The target is a DUF385 domain-containing protein from the bacterial family Pseudonocardiaceae. Its site spreads across helices rich in nonpolar side chains and onto neighbouring strands and loops, where aromatic and charged residues mix.

Target sequence: MTVTITRRIPPQRLIDAINPVVRGLAGSRLHGLVDDQVLILHVTGRRTGRRYDIPVGFADLGDELLVVTQHRWRTNLRGGSDVTVTHHGRTTPMTAVVTEEPAAVAATLARAVERIGRAQAQRRFGLTLPDGYGPEDLEAAVREYALATITLRTP

The binder is an 89-residue minibinder with three helices and a long tail, starting from this sequence: SDALIAATVKFIAGRLLDYERRLKAGLMKASEVSDELERAVSRFAKRHGLSDLQEEDILNVARIAAALHFSRKSGSSAKAAIESEDDTD

In silico complex, binder last:
Amino acid sequence: MTVTITRRIPPQRLIDAINPVVRGLAGSRLHGLVDDQVLILHVTGRRTGRRYDIPVGFADLGDELLVVTQHRWRTNLRGGSDVTVTHHGRTTPMTAVVTEEPAAVAATLARAVERIGRAQAQRRFGLTLPDGYGPEDLEAAVREYALATITLRTP
Amino acid sequence: SDALIAATVKFIAGRLLDYERRLKAGLMKASEVSDELERAVSRFAKRHGLSDLQEEDILNVARIAAALHFSRKSGSSAKAAIESEDDTD
């Protein structure tokens, strides 16, 4: 029997409505991340050179950090990229590697779930993992939502 | 609904400005912000009769907006945005 793994992200209309407010708020000198589950990925656009500060959920896998995304900004990181990451108010350089092949993405997500558990996978990545799910269910979700992983390692 | 979205945006913005003011005044510790935000979202959700899924969406957006607001340096020129279908170059 197969089960369905789903991914949920906040409604696009809410994101579109809040982003102007986020962009309009002045930066704060009161440093310190208020949430241990989110980091800010600083991406430079390949065509324009514009810089983007992208908050993402992440999992710590020991020797690397894992980010999951279904959004096109990841194309700026294909082929391996040096990026900077802000977490707990500290900005450090990291090497980002994007993986998009579905079986490889699914294998990475399985490893992350094993480490952080299903509850944290829901909170950090929006993945709902029903009891009895298997590897095939995870790969199906990767394909359905066009999920990619980004691994972040210290240089 | 458009009305709920507008109320949610106003609520989140108000919370971030209030927490910033209280942090600057020494009336709140940075370590308390995440828990306070979660409680505030819970009360907002109850007040508006929202489902658990709606509450979780709002909490996720609020946490991300807070991370952006409190982690940015003053005067940064980088575009800050919650992950979306925005233009990629």

Nothing here comes from a binding experiment; all structures and outcomes are computed predictions. Each round makes one or two substitutions in the template, the best design so far.

What does valine in place of the binder's Ile5 do to binding? The isoleucine, in helix 1, rests against target Arg13. Predicted binding is about unchanged, and the template stays. Valine, one carbon smaller, only grazes target Arg13, Leu14 and Ala17, which suggests that close packing here contributes little.

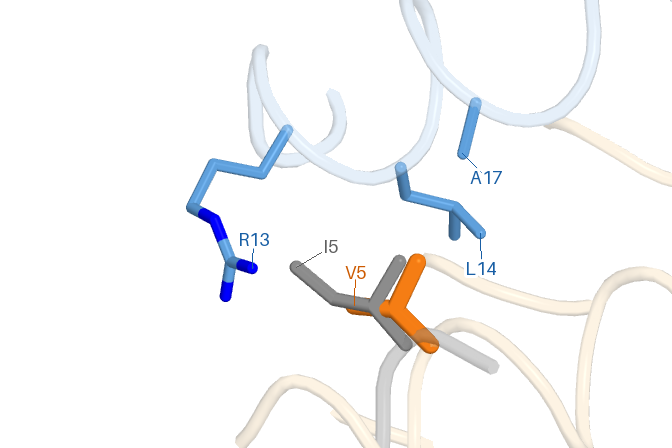
Valine in place of Ile5, with the old side chain gray, the new one orange, and target Arg13, Leu14 and Ala17 blue. The close-ups each come from a single predicted structure, whose polar contacts are dashed; the description keeps to bonds found in a majority of the models.

Does aspartate in place of Ala7, a helix 1 residue with no lasting target contact, weaken or strengthen the association? It is predicted to do neither, and is not kept. Binder Leu16 gains contact with target Leu25, but the aspartate finds no partner, so its charge probably stays in water.

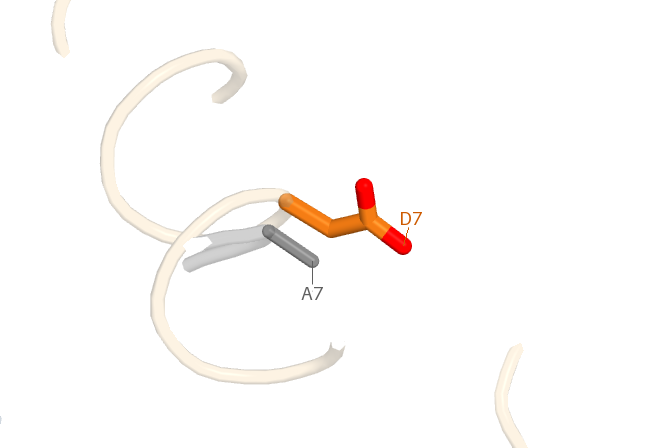
Aspartate in place of Ala7, with no target residue near enough to draw.

In helix 3, Ala67 touches target Val38. In the tail, Lys79 lies against target Tyr52, near the like charge of Arg50, and pairs its backbone with Arg51 and Asp53. With tyrosine in place of Ala67 and phenylalanine in place of Lys79, would binding remain the same? No, it is predicted to decrease. The variant cannot be placed reliably on the target, so contacts offer no explanation, and neither substitution can be singled out.

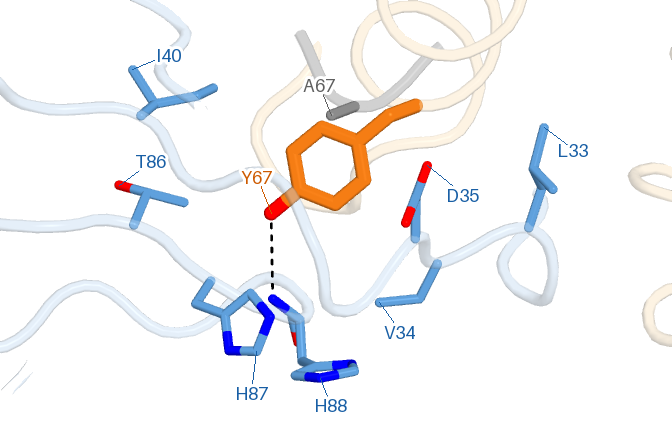
Tyrosine in place of Ala67, with target residues including Leu33, Val34, Asp35 and Ile40.

Is a variant with leucine in place of Asp87, a tail residue that only brushes target Tyr52, at least as good as the template? Yes, it surpasses it in predicted binding and becomes the new template. Leucine nestles against target Tyr52, Ile54 and Trp73, and its backbone hydrogen-bonds to that of Trp73. This largely nonpolar patch probably suits a hydrocarbon side chain better than a carboxylate, which is costly to strip of water.

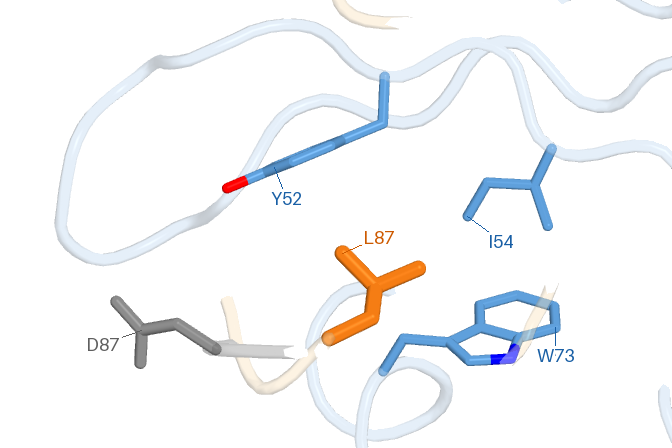
Leucine in place of Asp87, beside target Tyr52, Ile54 and Trp73.

His69 in helix 3 meets target Leu25, Gly27 and Ser28, with a backbone hydrogen bond to Ser28. Does tyrosine in place of His69 sacrifice binding strength? Yes, predicted strength is lost. Tyrosine keeps those contacts, while binder Leu16 leaves target Leu25 and binder Arg63 gains a salt bridge to target Asp35. The larger ring may disturb nearby packing, though the contacts give no clear cause.

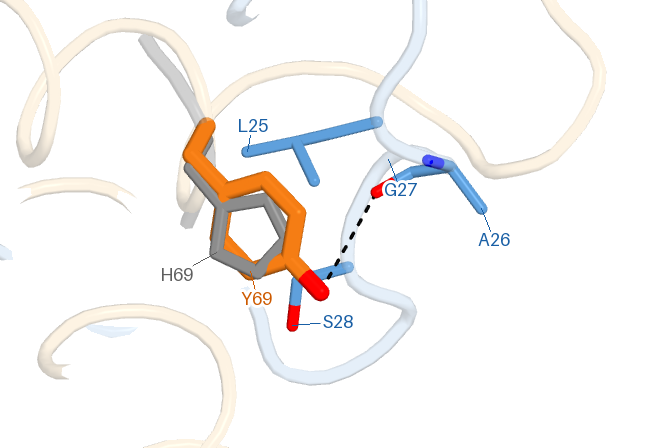
Tyrosine in place of His69, beside target Leu25, Ala26, Gly27 and Ser28.

What do arginine in place of Ile58 and valine in place of Ile82 do to binding? Ile58, in helix 3, hardly reaches target Leu14; Ile82, in the tail, leans on target Ile15 and hydrogen-bonds through its backbone to Asn19. Together they severely impair predicted binding, leaving no dependable pose. A charge near nonpolar surface or a shorter tail anchor could be responsible, but this round cannot separate them.

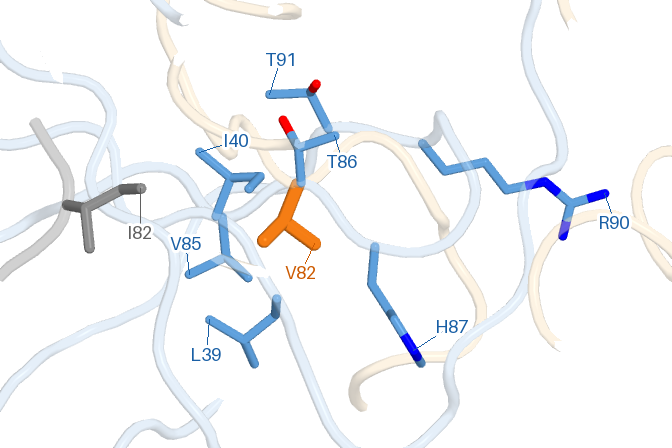
Valine in place of Ile82, laid onto the template's pose, with target residues including Leu39, Ile40 and Thr86.

The tail's Glu83 touches target Val56, His71 and Trp73 and hydrogen-bonds to Thr69 and Trp73, while its Glu85 bonds to target His71 and, through the backbone, Gln12. Does aspartate in place of both glutamates weaken or strengthen the association? It weakens the modelled association. Binder Asp83 still bonds to target Thr69 and Trp73, adding His71, but leaves Val56; binder Asp85 trades its bonds for one to the backbone of target Arg72. Since charge is conserved, shorter reach is the likely cause.

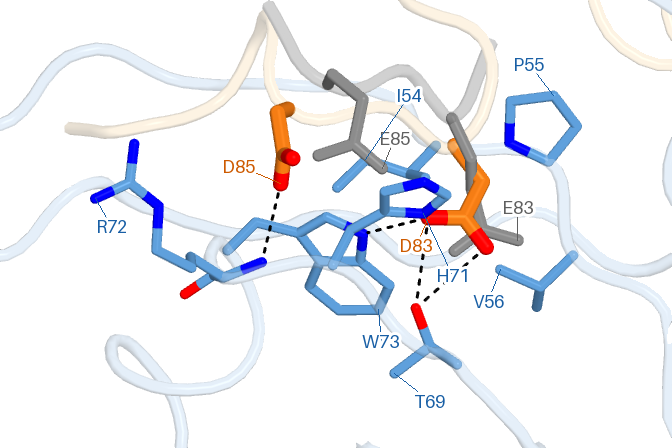
Aspartates in place of Glu83 and Glu85, with target residues including Val56, Thr69, His71, Arg72 and Trp73.

Binder Ala80 touches target Arg23 and bonds to it through the backbone, while binder Glu83 holds target Thr69 and Trp73. If lysine in place of Ala80 and aspartate in place of Glu83 were the only differences, would binding remain the same? No, it is predicted to fall sharply, and no reliable pose emerges. Aspartate at 83 allows a pose in the previous round, so repulsion between the lysine and target Arg23 is plausible, although the lysine is not tested alone.

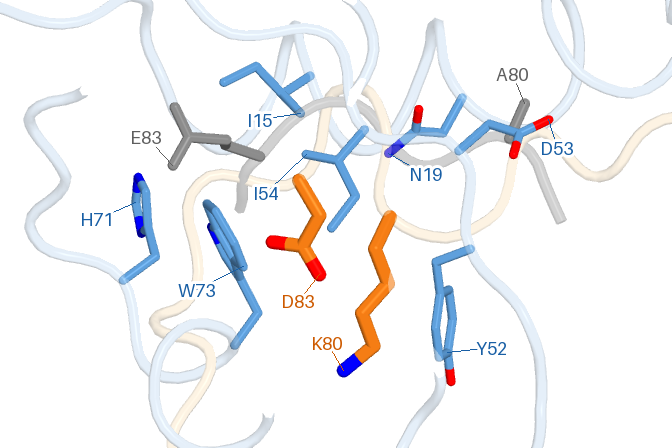
Lysine in place of Ala80 and aspartate in place of Glu83, laid onto the template's pose, with target residues including Asn19, Tyr52 and Trp73.

Does leucine in place of Arg63, which sits in helix 3 just within reach of target Asp35, give a binder at least as good as the template? No, its predicted binding falls short. Leucine makes equally little contact, and binder Lys79 slips off target Arg23. Lost attraction to the aspartate may matter, since the arginine forms a salt bridge with it in several other designs.

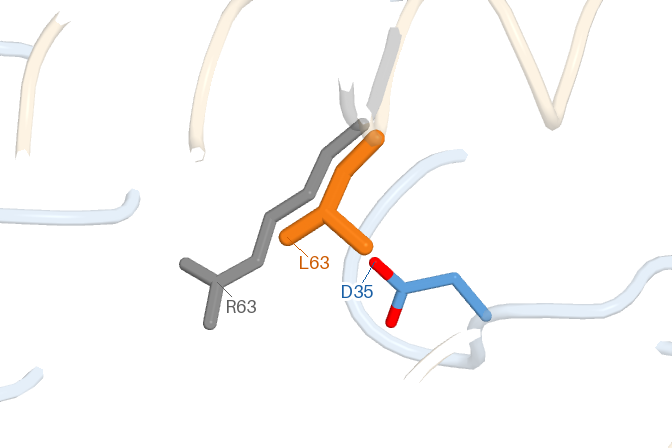
Leucine in place of Arg63, beside target Asp35.

Do threonine in place of Ile5 and phenylalanine in place of Leu53 sacrifice binding strength? The isoleucine lies against target Arg13, and the leucine, in helix 3, against target Arg8. Yes, a great deal of predicted strength goes. Threonine hydrogen-bonds to target Arg13 and touches Leu14, and phenylalanine keeps the leucine's contacts. However, salt bridges from binder Asp2 to target Arg13 and from binder Arg72 to target Asp53 disappear, as does the backbone bond to target Ser28. The pair seems to loosen the interface well beyond its own positions.

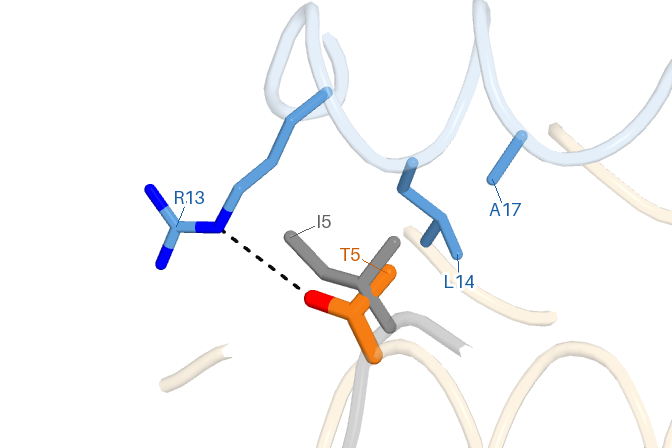
Threonine in place of Ile5, beside target Arg13, Leu14 and Ala17.

What does methionine in place of Ile12, the helix 1 residue resting on target Ile18, do to binding? It impairs predicted binding. Methionine reaches both Ile18 and Val21 of the target, but the pose shifts, and binder Thr8 and Val9 lose packing along the same target helix. The longer side chain probably gains its contact at its neighbours' expense.

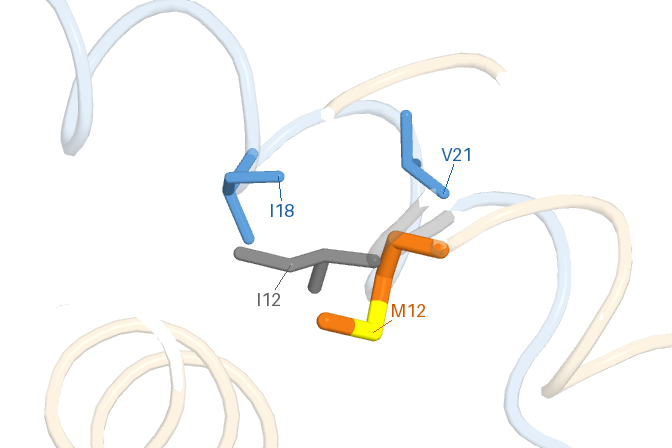
Methionine in place of Ile12, with the old binder laid onto the new pose, beside target Ile18 and Val21.

The tail's Asp86 sits close to another negative charge, target Asp16. Does serine in place of Asp86 weaken or strengthen the association? It strengthens the computed association, and this variant becomes the template. Serine hydrogen-bonds to target Gln12 and Asp16, and binder Ser84 also gains a bond to Asp16. A small neutral donor likely turns a repulsion into a favorable pairing.

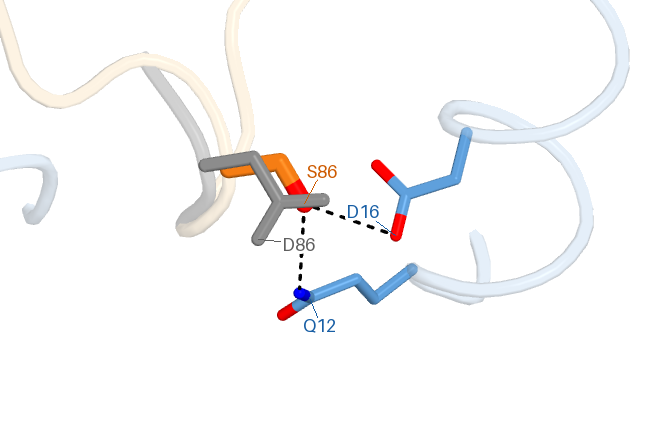
Serine in place of Asp86, beside target Gln12 and Asp16.

If tyrosine in place of Ser84 were the only difference, would binding remain the same? This serine touches target Ile15 besides bonding to Asp16. No, binding is expected to decrease greatly. Tyrosine loses both contacts and merely skims target Asn19 and His71, while binder Glu20 parts from target Ser28. The ring is probably too large to put its hydroxyl where serine's sits.

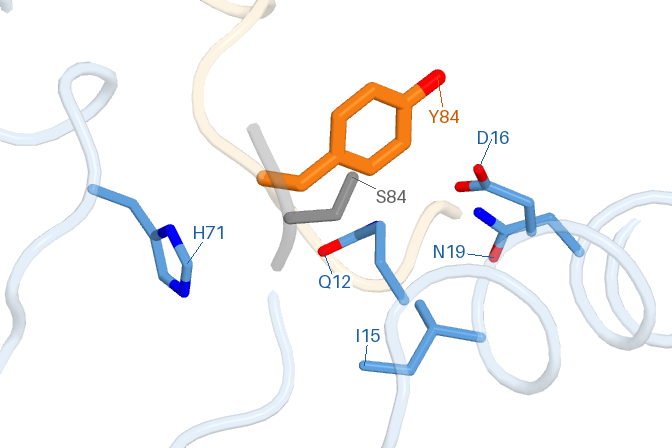
Tyrosine in place of Ser84, with target Gln12, Ile15, Asp16, Asn19 and His71.

Does serine in place of Ala78, a tail residue lying against target Arg51, clear the bar set by the template? No, it falls short in predicted binding. Serine keeps that contact and adds a hydrogen bond to target Asp53, but binder Ala80 loses packing with target Arg23, and binder Ser84 its bond to target Asp16. The new bond may pull the tail out of a better arrangement.

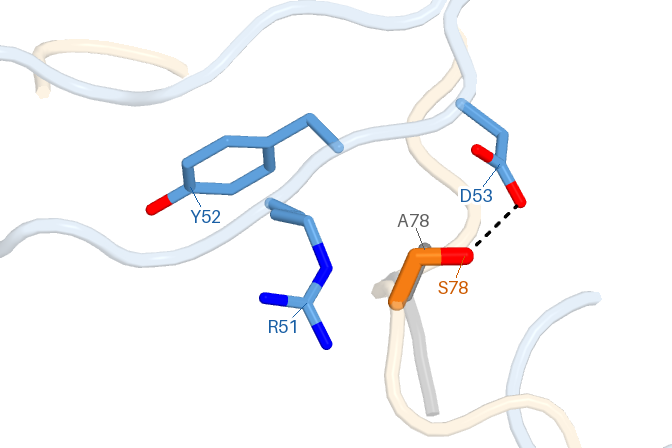
Serine in place of Ala78, beside target Arg51, Tyr52 and Asp53.

At the binder's tip, Asp89 fits against target Gly45, Thr48 and Tyr52, hydrogen-bonding to the latter two and, by its backbone, to Asn76. Does glutamine in place of Asp89 sacrifice binding strength? Yes, the predicted loss is large. Glutamine holds no stable contact with the target. The short, charged carboxylate appears to fasten the tail to these hydroxyl groups in a way the longer, neutral amide cannot.

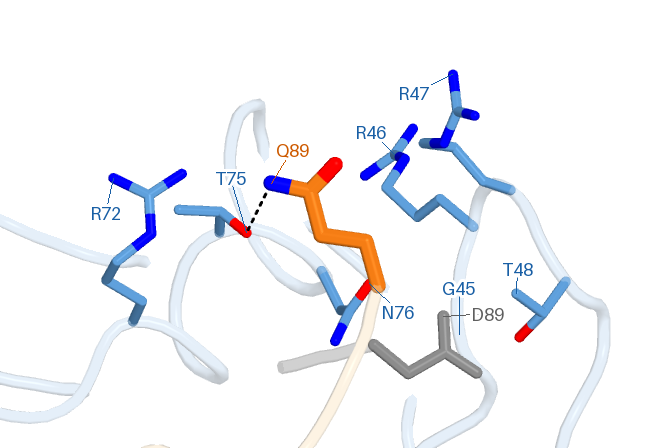
Glutamine in place of Asp89, with target residues including Gly45, Thr48 and Asn76.

What do methionine in place of Ile64 and proline in place of Lys73 do to binding? Ile64, in helix 3, touches target Pro55; Lys73, just past that helix, scarcely meets target Ala26. They greatly enhance predicted binding, and both enter the template. Methionine spreads across target Val38, Pro55 and Val56, proline settles against target His42 and Thr91, and binder Glu38 gains a salt bridge to target Arg123. Flexible methionine may fill the surface better while proline stiffens the loop, but neither can be credited alone.

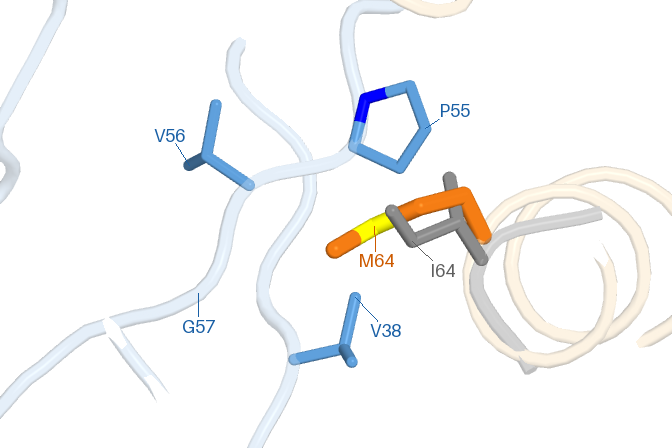
Methionine in place of Ile64, beside target Val38, Pro55, Val56 and Gly57.

Does glycine in place of Leu53, which lies against target Arg8, weaken or strengthen the association? It does neither appreciably in the prediction, so the template stays. Glycine gives up the packing but makes a backbone hydrogen bond to the same arginine, suggesting that this side chain is dispensable.

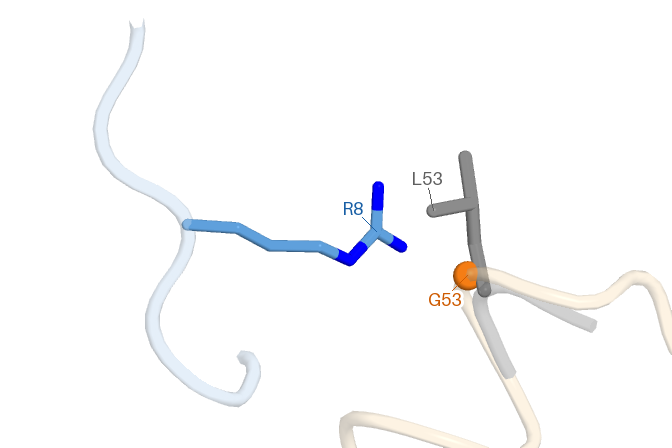
Glycine in place of Leu53, beside target Arg8.

Glu38 in helix 2 pairs with target Arg123, and binder Asp89 bonds to target Thr48, Tyr52 and Asn76. With tyrosine in place of both Glu38 and Asp89, would binding remain the same? No, it is predicted to decrease. Binder Tyr38 finds no steady partner, and binder Tyr89 exchanges the old network for a hydrogen bond to target Arg72. Losing either acidic anchor could account for the decline.

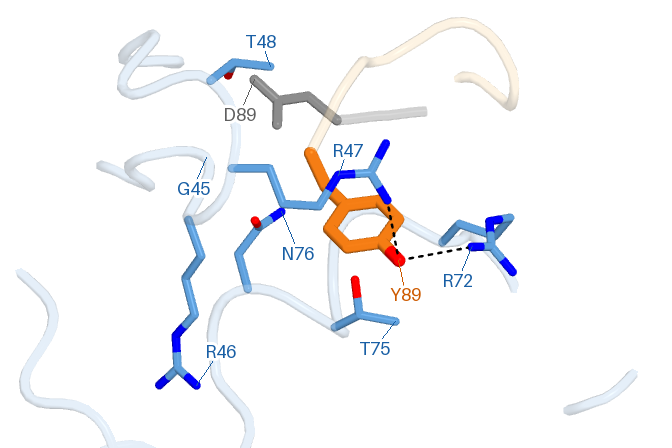
Tyrosine in place of Asp89, with target residues including Thr48, Arg72 and Asn76.

The best design overall carries Met64, Pro73, Ser86 and Leu87. It ranks far above the start in predicted binding, and its interface is modelled with confidence.

Its sequence: SDALIAATVKFIAGRLLDYERRLKAGLMKASEVSDELERAVSRFAKRHGLSDLQEEDILNVARMAAALHFSRPSGSSAKAAIESESLTD

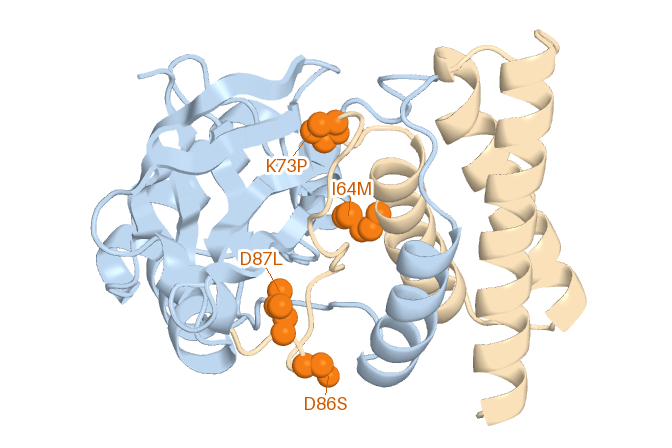
The whole final complex, with the target pale blue, the binder pale orange, and side chains that differ from the start as orange spheres.

On the binder's helices, the predictions favor nonpolar side chains that fit without displacing their neighbours. Binder Val9, Ile12 and Val61 cover the target helix around Ile18, with isoleucine preferred to methionine at 12. Methionine at 64, over target Val38 and Pro55, is favored together with proline at 73. Arginine does better than leucine at 63, and histidine better than tyrosine at 69, whereas positions 5, 7 and 53 tolerate some change.

Along the tail, whose backbone pairs with the target strand at Arg51 and Asp53, the predictions favor leucine at 87 for the aromatic patch, serines at 84 and 86 facing target Asp16, the glutamate pair at 83 and 85 near target His71, and aspartate at 89 for target Thr48 and Tyr52. They argue against an acid at 86 or 87, a bulky ring at 84, and any new contact that costs established ones nearby.